# A minibinder against a Gemmatimonadaceae GCN5-related N-acetyltransferase

Target, a GCN5-related N-acetyltransferase from Gemmatimonadaceae, possibly one domain of it: MHDADDVARLLAAAGARLAADGFRNWIPPYPIERVRRDAAERELWLVREDDVPVATYTLATSPPRPYDPSPWPDPALPAVYLNRLAVDPARQGAGLGAWCLSAIDERAAALGARAVRCDVLCENGALRRFYERRGYVAHGERAHSGWTFTCYERRLR

Starting binder, 63 residues: MTATVNLLTYLLGDGWAISALIRYPDGDVHVVDWRNGREVRRYTEADPEFPEALRRFEELKAR

Computed backbone of the complex, before any changes:
Amino acid sequence: MHDADDVARLLAAAGARLAADGFRNWIPPYPIERVRRDAAERELWLVREDDVPVATYTLATSPPRPYDPSPWPDPALPAVYLNRLAVDPARQGAGLGAWCLSAIDERAAALGARAVRCDVLCENGALRRFYERRGYVAHGERAHSGWTFTCYERRLR
Amino acid sequence: MTATVNLLTYLLGDGWAISALIRYPDGDVHVVDWRNGREVRRYTEADPEFPEALRRFEELKAR
């Protein structure tokens, strides 16, 4: 089974569900060529449940695009940058997203990070609440490709 | 680099449990058990109990 194909399919499915909810920032789907680049240059994670792909996320110690200006209270703090956390829409509501965030905390700590940072589309209130419930704090906004994102940080103990 | 997780979700008492086999980008493997949304046990490859933990995970997966 080709992991990049499974990741691309998960991202397309999650993007389609966001679009059905009115959020089109993952349309068109993230191309498989970019997935392969993430696998080569970052940490590409694939989660399976009973051998079925159910979630993916990408981690790195640098953001894909620099923050300028930095929104963070301490920009030099070692951090892991979380991108493209996607859960299979058919499996949503079973706590898998929360499990992924716990796994991400563990990996970030193992990489020596003191924080996890991510961006969330500013108008997606449900997704913002998901992160806020898990201890992520908003630290301003930034624009990319015509969208505005709220910049989130979770400090690790 | 690519990392993978294989999760098994099952009933334990009146709650749900998760057992996870995690393959990290550097090749390290952990078995991790979760109950009620919280990690309760982690076996690294250095743990003397790791071979038994892995065996239990594989038996659970095969069922």

## The site

The site comprised a target strand running from E43 to E49, the loop residues at either end, and a neighbouring helix bearing W99, S102, E106 and R107. The binder's first strand paired with the target strand through backbone hydrogen bonds. Side chains from the rest of its sheet met target W45 and the helix, while K61, on the binder's own helix, formed a salt bridge with target D51.

All structures and changes in binding described here were computed, not measured. Each variant was made from the best design so far and compared with it.

## The first strand and its neighbour

Variant 1, with A3S and A20D, was predicted to engage the target far less strongly than the starting design. Binder A3 had paired with the backbone of target L44 and L46 and rested against W45, while binder A20 had grazed target W99. No reliable complex emerged. Both edits put polar groups beside aromatic rings, where shedding water was probably costly, but their effects could not be separated.

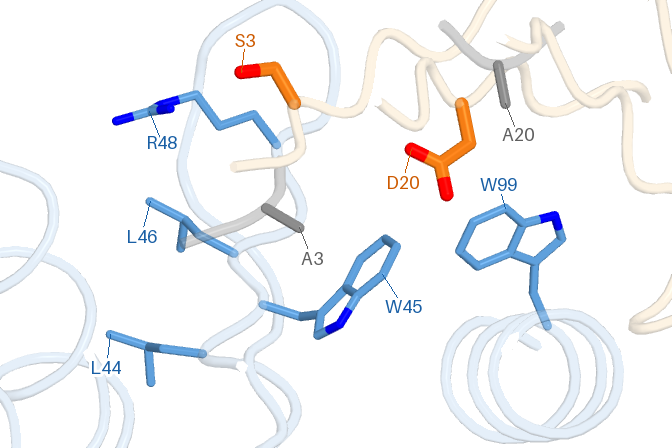
A3S and A20D laid onto the earlier pose near target W45 and W99, with old side chains gray, new ones orange and target residues blue. Here and below, any dashes link polar atoms that lie close in one sampled model; the text follows the consensus of the predictions, so the two can differ.

With T4I and Y24F in variant 2, predicted recognition of the target continued about unaltered. On the first strand, isoleucine settled against target L46, which threonine had only brushed. On the second, phenylalanine kept the tyrosine's contacts with target W45 and R107 but lacked the hydroxyl that had bonded to E106. Binder N6 also lost its hydrogen bonds to target D51. Gains and losses may have cancelled, and neither edit was kept.

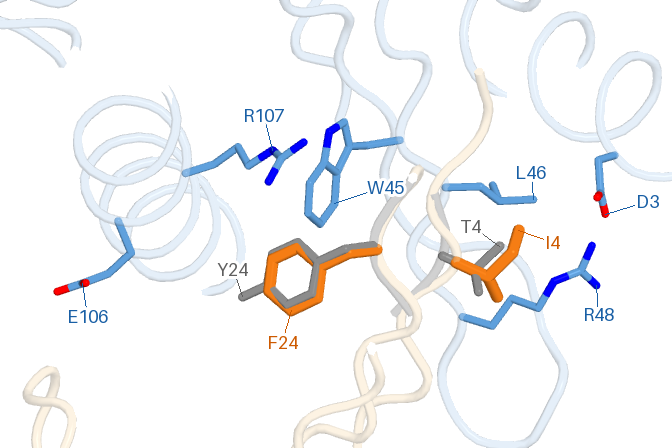
Y24F and T4I with target W45, L46, E106 and R107.

In variant 3, carrying T4M and A20L, the modelled interaction was greatly weakened, and the binder could not be placed with confidence. Binder T4 had lightly touched target D3, L46 and R48, and A20 had lain at the edge of W99. Both variants that enlarged position 20 fared badly, suggesting limited room there, although each carried another edit.

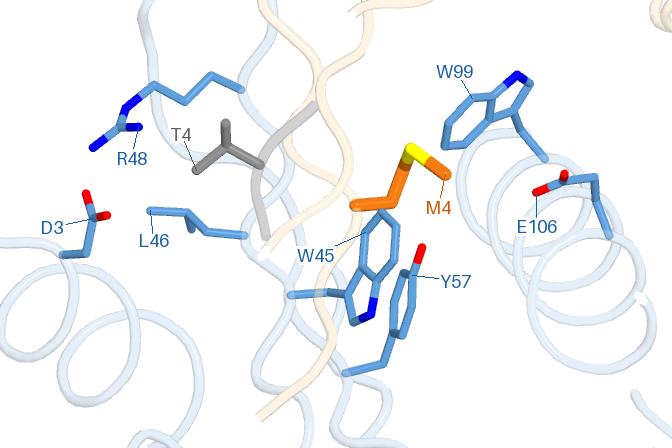
T4M laid onto the earlier pose near target D3, L46 and R48.

Variant 4, with V5E and L7F, was predicted to engage the target far more weakly, again without a dependable pose. Binder V5 had nestled among target W45, V47 and W99, and L7 against V47, E49 and W99. Both had also joined in the backbone pairing. Glutamate would bring a charge into this hydrophobic cluster, a plausible cause, though the bulkier phenylalanine may have contributed.

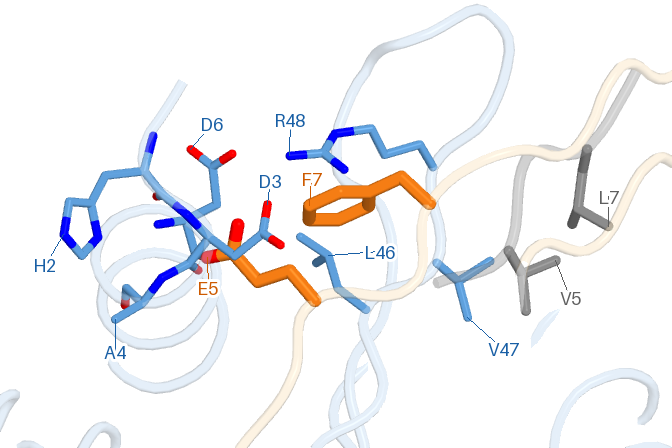
L7F and V5E laid onto the earlier pose near target L46, V47 and R48.

## The margins of the site

When T2S and W34F were made in variant 5, predicted recognition stayed about the same. Serine, like threonine, only skimmed target A39 and L44. On the binder's third strand, phenylalanine retained the tryptophan's contact with target W99 but no longer reached S102, and binder Y24 lost its hydrogen bond to target E106. A smaller aromatic ring apparently sufficed, but the edits were not adopted.

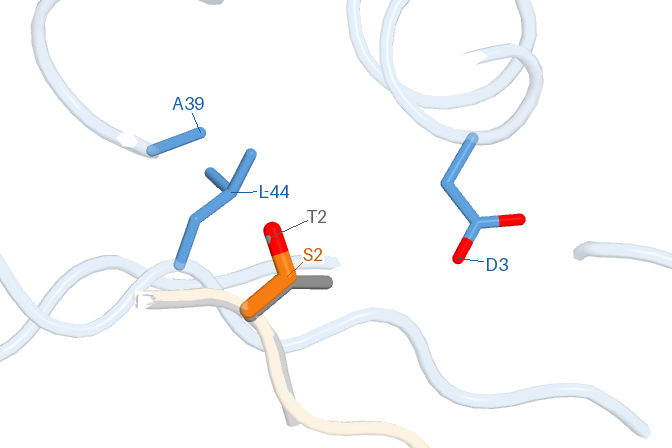
T2S beside target D3, A39 and L44.

In variant 6, with L8Y and K61I, the computed interaction was roughly preserved. Binder L8 had leaned on target D50, whereas tyrosine merely grazed E49. Isoleucine gave up the salt bridge from binder K61 to target D51, and the bonds from binder N6 to D51 also disappeared, while the backbone of binder T9 gained one to target E49. The D51 contacts seemed dispensable, perhaps because water competes well for exposed polar groups. The starting design remained the best design so far.

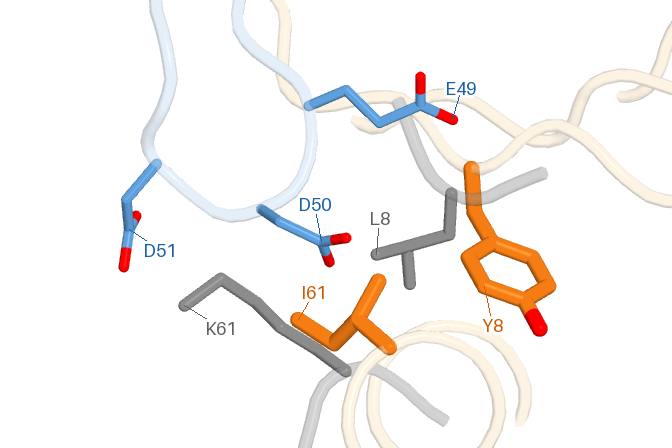
K61I and L8Y beside target E49, D50 and D51.

## The face against the target helix

Variant 7, with Y24V and W34G, was predicted to engage the target far less strongly and yielded no credible complex. Binder Y24 had spanned target W45, E106 and R107, while W34 had covered W99 and S102. Phenylalanine had been tolerated at each position, so losing the rings probably removed useful surface. Glycine, a poor strand former, may also have loosened the binder's sheet.

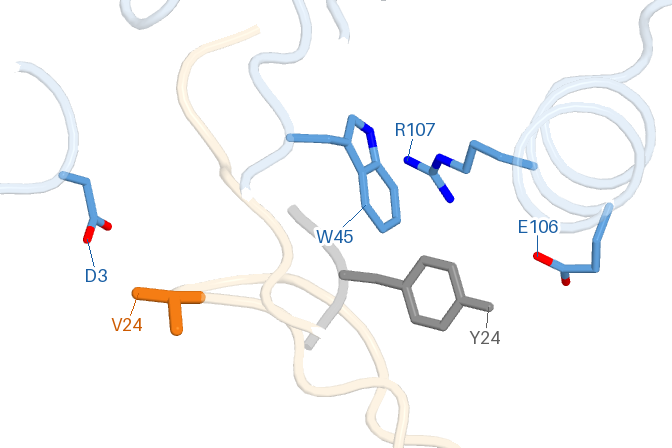
Y24V laid onto the earlier pose near target W45, E106 and R107.

Once I18V and R42A were made in variant 8, predicted recognition deteriorated. On the second strand, valine brushed target W99 much as isoleucine had. On the fourth, alanine abolished the salt bridge from binder R42 to target E106. Binder Y24 also lost its bond to E106, and binder E39 now lay near that like-charged residue. Because those last two changes had occurred in neutral variants too, the missing arginine was the likelier explanation.

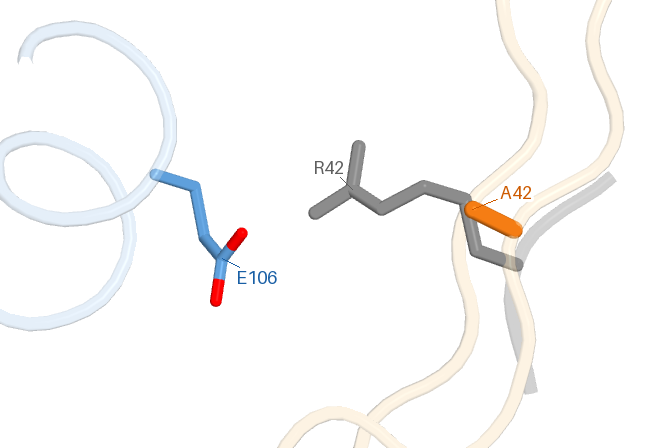
R42A opposite target E106.

## The ends of the paired strand and the patch around target W45

In variant 9, with A3L and K61R, the modelled interaction was greatly weakened, leaving no trustworthy pose. Binder A3 had sat against target W45, and K61 had paired with target D51. Arginine preserved the charge at a position where even isoleucine had been tolerated. Suspicion therefore fell on leucine, which may have been too large to let the two backbones meet.

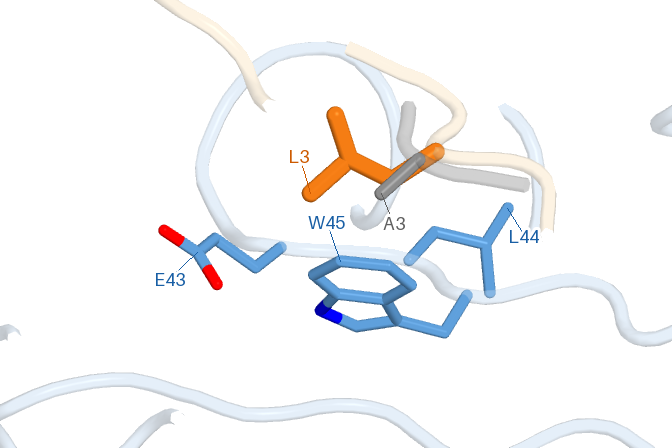
A3L beside target E43, L44 and W45.

Variant 10, with T9N and Y24K, was predicted to engage the target far more weakly, and its placement was uncertain. Binder T9 had hydrogen-bonded to target E49, and the Y24 ring had lain against target W45 and R107. Lysine might have paired with target E106, but it offered no flat surface and brought positive charge near R107. The share due to T9N was unknown.

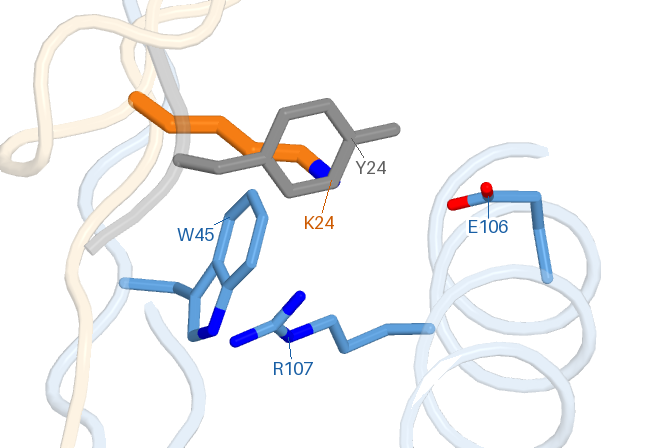
Y24K laid onto the earlier pose near target W45, E106 and R107.

With L7S and Y24F in variant 11, predicted recognition deteriorated sharply. Serine kept the backbone pairing and added a hydrogen bond to the backbone of target R48, but surrendered the leucine's contacts with V47, E49 and W99. Phenylalanine again met target W45 and R107, while binder M1 lost its backbone bonds to target R42 and L44. Since Y24F had appeared in a neutral variant, the loss of hydrophobic surface at position 7 was the more probable cause.

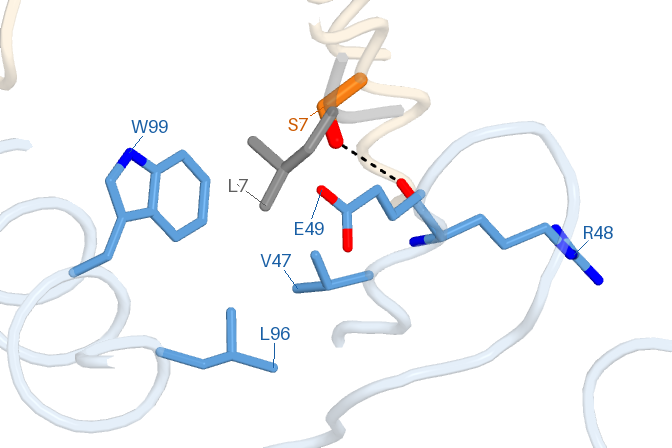
L7S among target V47, R48, E49, L96 and W99.

In variant 12, with Y24F and P25E, the computed interaction was greatly weakened, and no convincing complex formed. Besides removing the hydroxyl that bonded to target E106, these edits replaced a loop proline that had rested on target E43 and R107. Glutamate may have been repelled by E43 or left the loop too flexible. The starting design was still the best design so far.

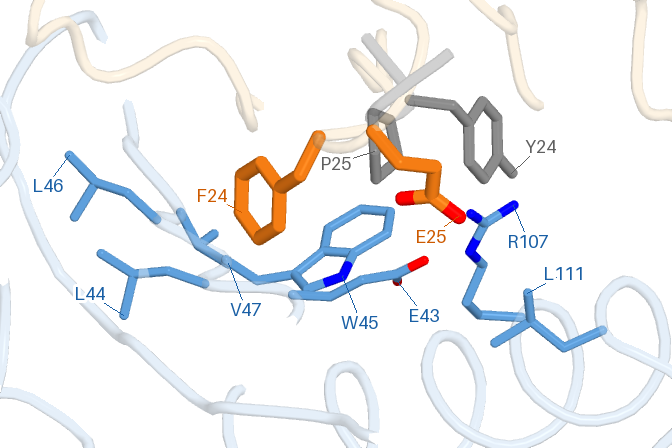
Y24F and P25E laid onto the earlier pose near target E43, W45 and R107.

## Side chains along the strand pairing

Variant 13, with T4I and N6S, was predicted to engage the target more strongly than the starting design. Isoleucine again lay against target L46, where threonine had made only glancing contact. Serine gave up the asparagine's hydrogen bonds to target D51 and just touched R48, and binder L7 lost its backbone bond to target D50. A branched hydrophobic residue suits both a strand and a leucine neighbour, but T4I had also appeared in a neutral variant, so it could not take sole credit. Both edits were carried forward.

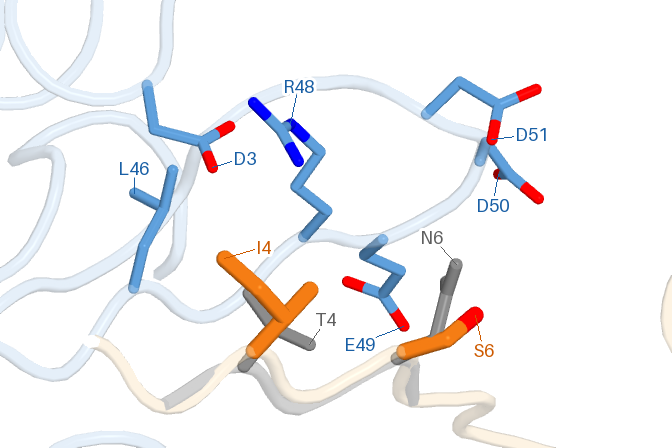
N6S and T4I along target L46, R48, D50 and D51.

When S6Y and R42A were added in variant 14, predicted recognition fell steeply from that of variant 13. Tyrosine made fuller contact with target R48 than serine had, while alanine again removed the salt bridge to target E106. Both variants lacking binder R42 had lost ground, supporting a role for its charge, although the contacts did not explain why this loss was larger.

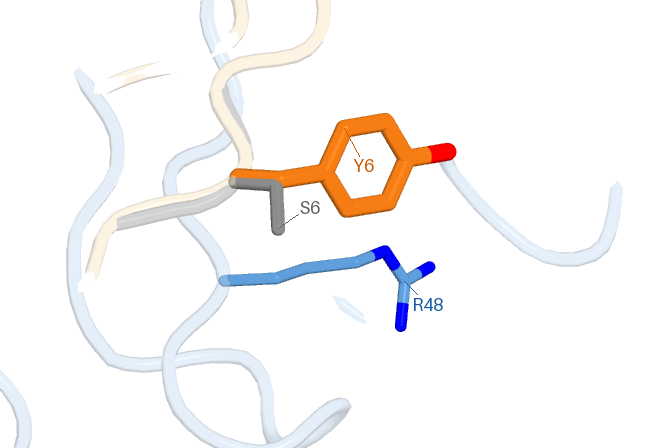
S6Y beside target R48.

In variant 15, with T2I and L7F, the modelled interaction was weakened. Isoleucine reached target D3, A4, A39 and L44 more fully than threonine had. Phenylalanine kept target V47 and exchanged the leucine's W99 contact for E49 and L96. Meanwhile, binder M1 lost backbone bonds to target R42 and L44, and binder I18 drew away from W99. The added bulk may have disturbed the strand pairing.

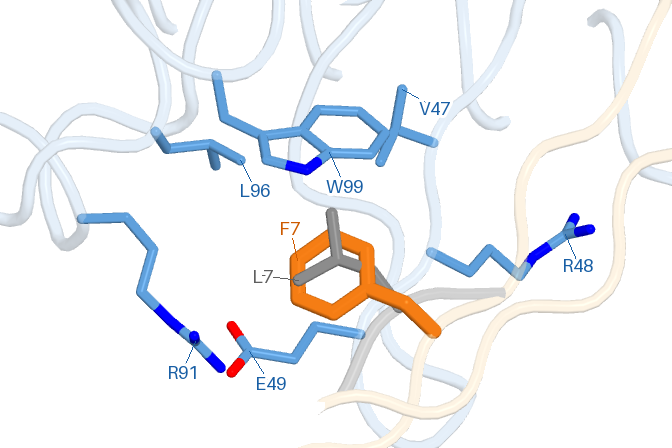
L7F among target V47, E49, L96 and W99.

Variant 16, with I4F and W34I, was predicted to engage the target far less strongly than the best design so far. Phenylalanine still met target L46, but isoleucine at position 34 scarcely reached W99, against which the tryptophan had lain. Binder I18 also lost W99, and T9 lost its side-chain bond to target E49. This fitted a preference for an aromatic ring at position 34, without clearing I4F.

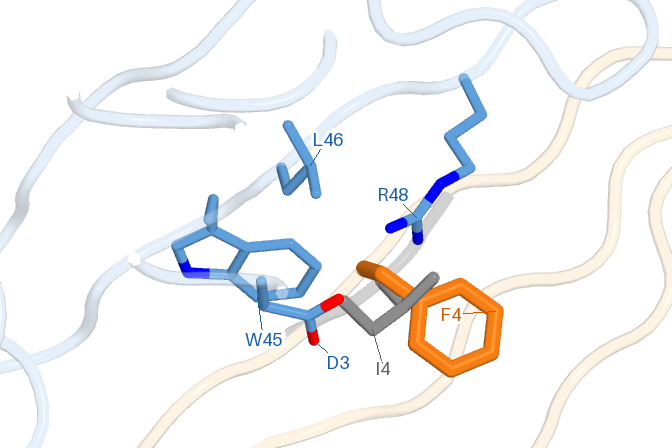
I4F near target D3, L46 and R48.

With L7V and W16P in variant 17, predicted recognition improved over variant 13. Valine kept target V47 and the backbone bond to R48, trading the leucine's W99 contact for E49. On the second strand, W16 had made no lasting contact, and proline only brushed target A94. Elsewhere, binder I18 now met target L96, A20 closed against W99, and T9 against E49. The smaller side chains may have let the sheet sit closer, though neither edit was tested alone. Both were carried forward.

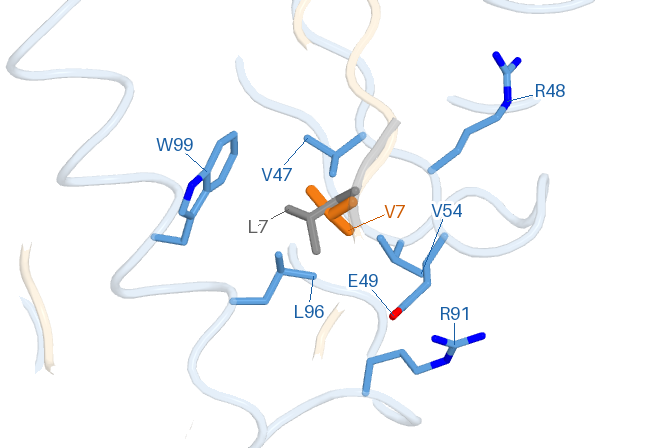
L7V among target V47, E49, L96 and W99.

In variant 18, with A3G and L8F, the computed interaction was greatly weakened relative to variant 17, and the binder shifted. Glycine lost the alanine's contact with target W45 and took over the backbone bonds to target A39, R42 and L44 formerly made by binder M1. Phenylalanine met target R48, whereas leucine had grazed E49. The strand had apparently slipped out of register, perhaps because the alanine methyl had helped locate it. Neither edit was kept.

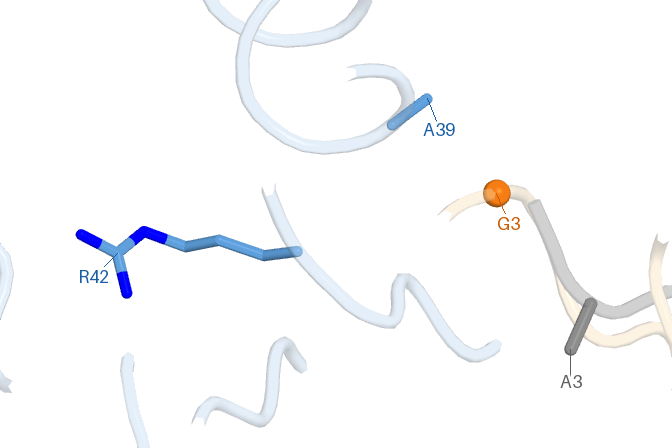
A3G near target A39 and R42, with the old binder laid onto the new pose.

## The complete interface

The best design overall was variant 17, carrying T4I, N6S, L7V and W16P. Its interface was modelled with confidence, and it was predicted to bind far better than the starting design.

Final binder: MTAIVSVLTYLLGDGPAISALIRYPDGDVHVVDWRNGREVRRYTEADPEFPEALRRFEELKAR

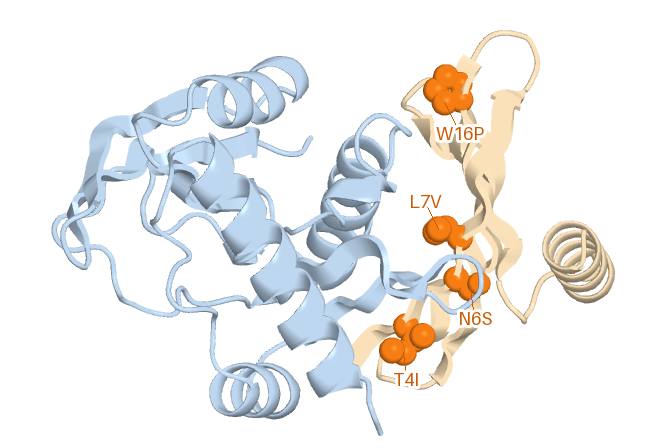
The final complex, with the target pale blue, the binder pale orange and the side chains that differ from the start as orange spheres.

## What this target wants from a binder

The predictions favored a binder strand paired in register with the target's edge through M1, A3, V5 and V7. Its side chains were best kept compact and nonpolar: alanine at position 3 against target W45, isoleucine at 4 against L46, and valines at 5 and 7 around V47. Binder T9 added hydrogen bonds to target E49.

Across the sheet, the predictions favored aromatic rings at binder positions 24 and 34, against target W45 and W99 respectively, with a small residue at 20, proline at 25 and arginine at 42 opposite target E106. Polar contacts with target D51 appeared to matter less.

Since edits always came in pairs, these preferences were inferences. The predictions argued against charges in the hydrophobic cluster, added bulk at binder positions 3, 7 and 20, serine at 3 or 7, glycine at 3, and the loss of either aromatic ring or of the salt bridge to target E106.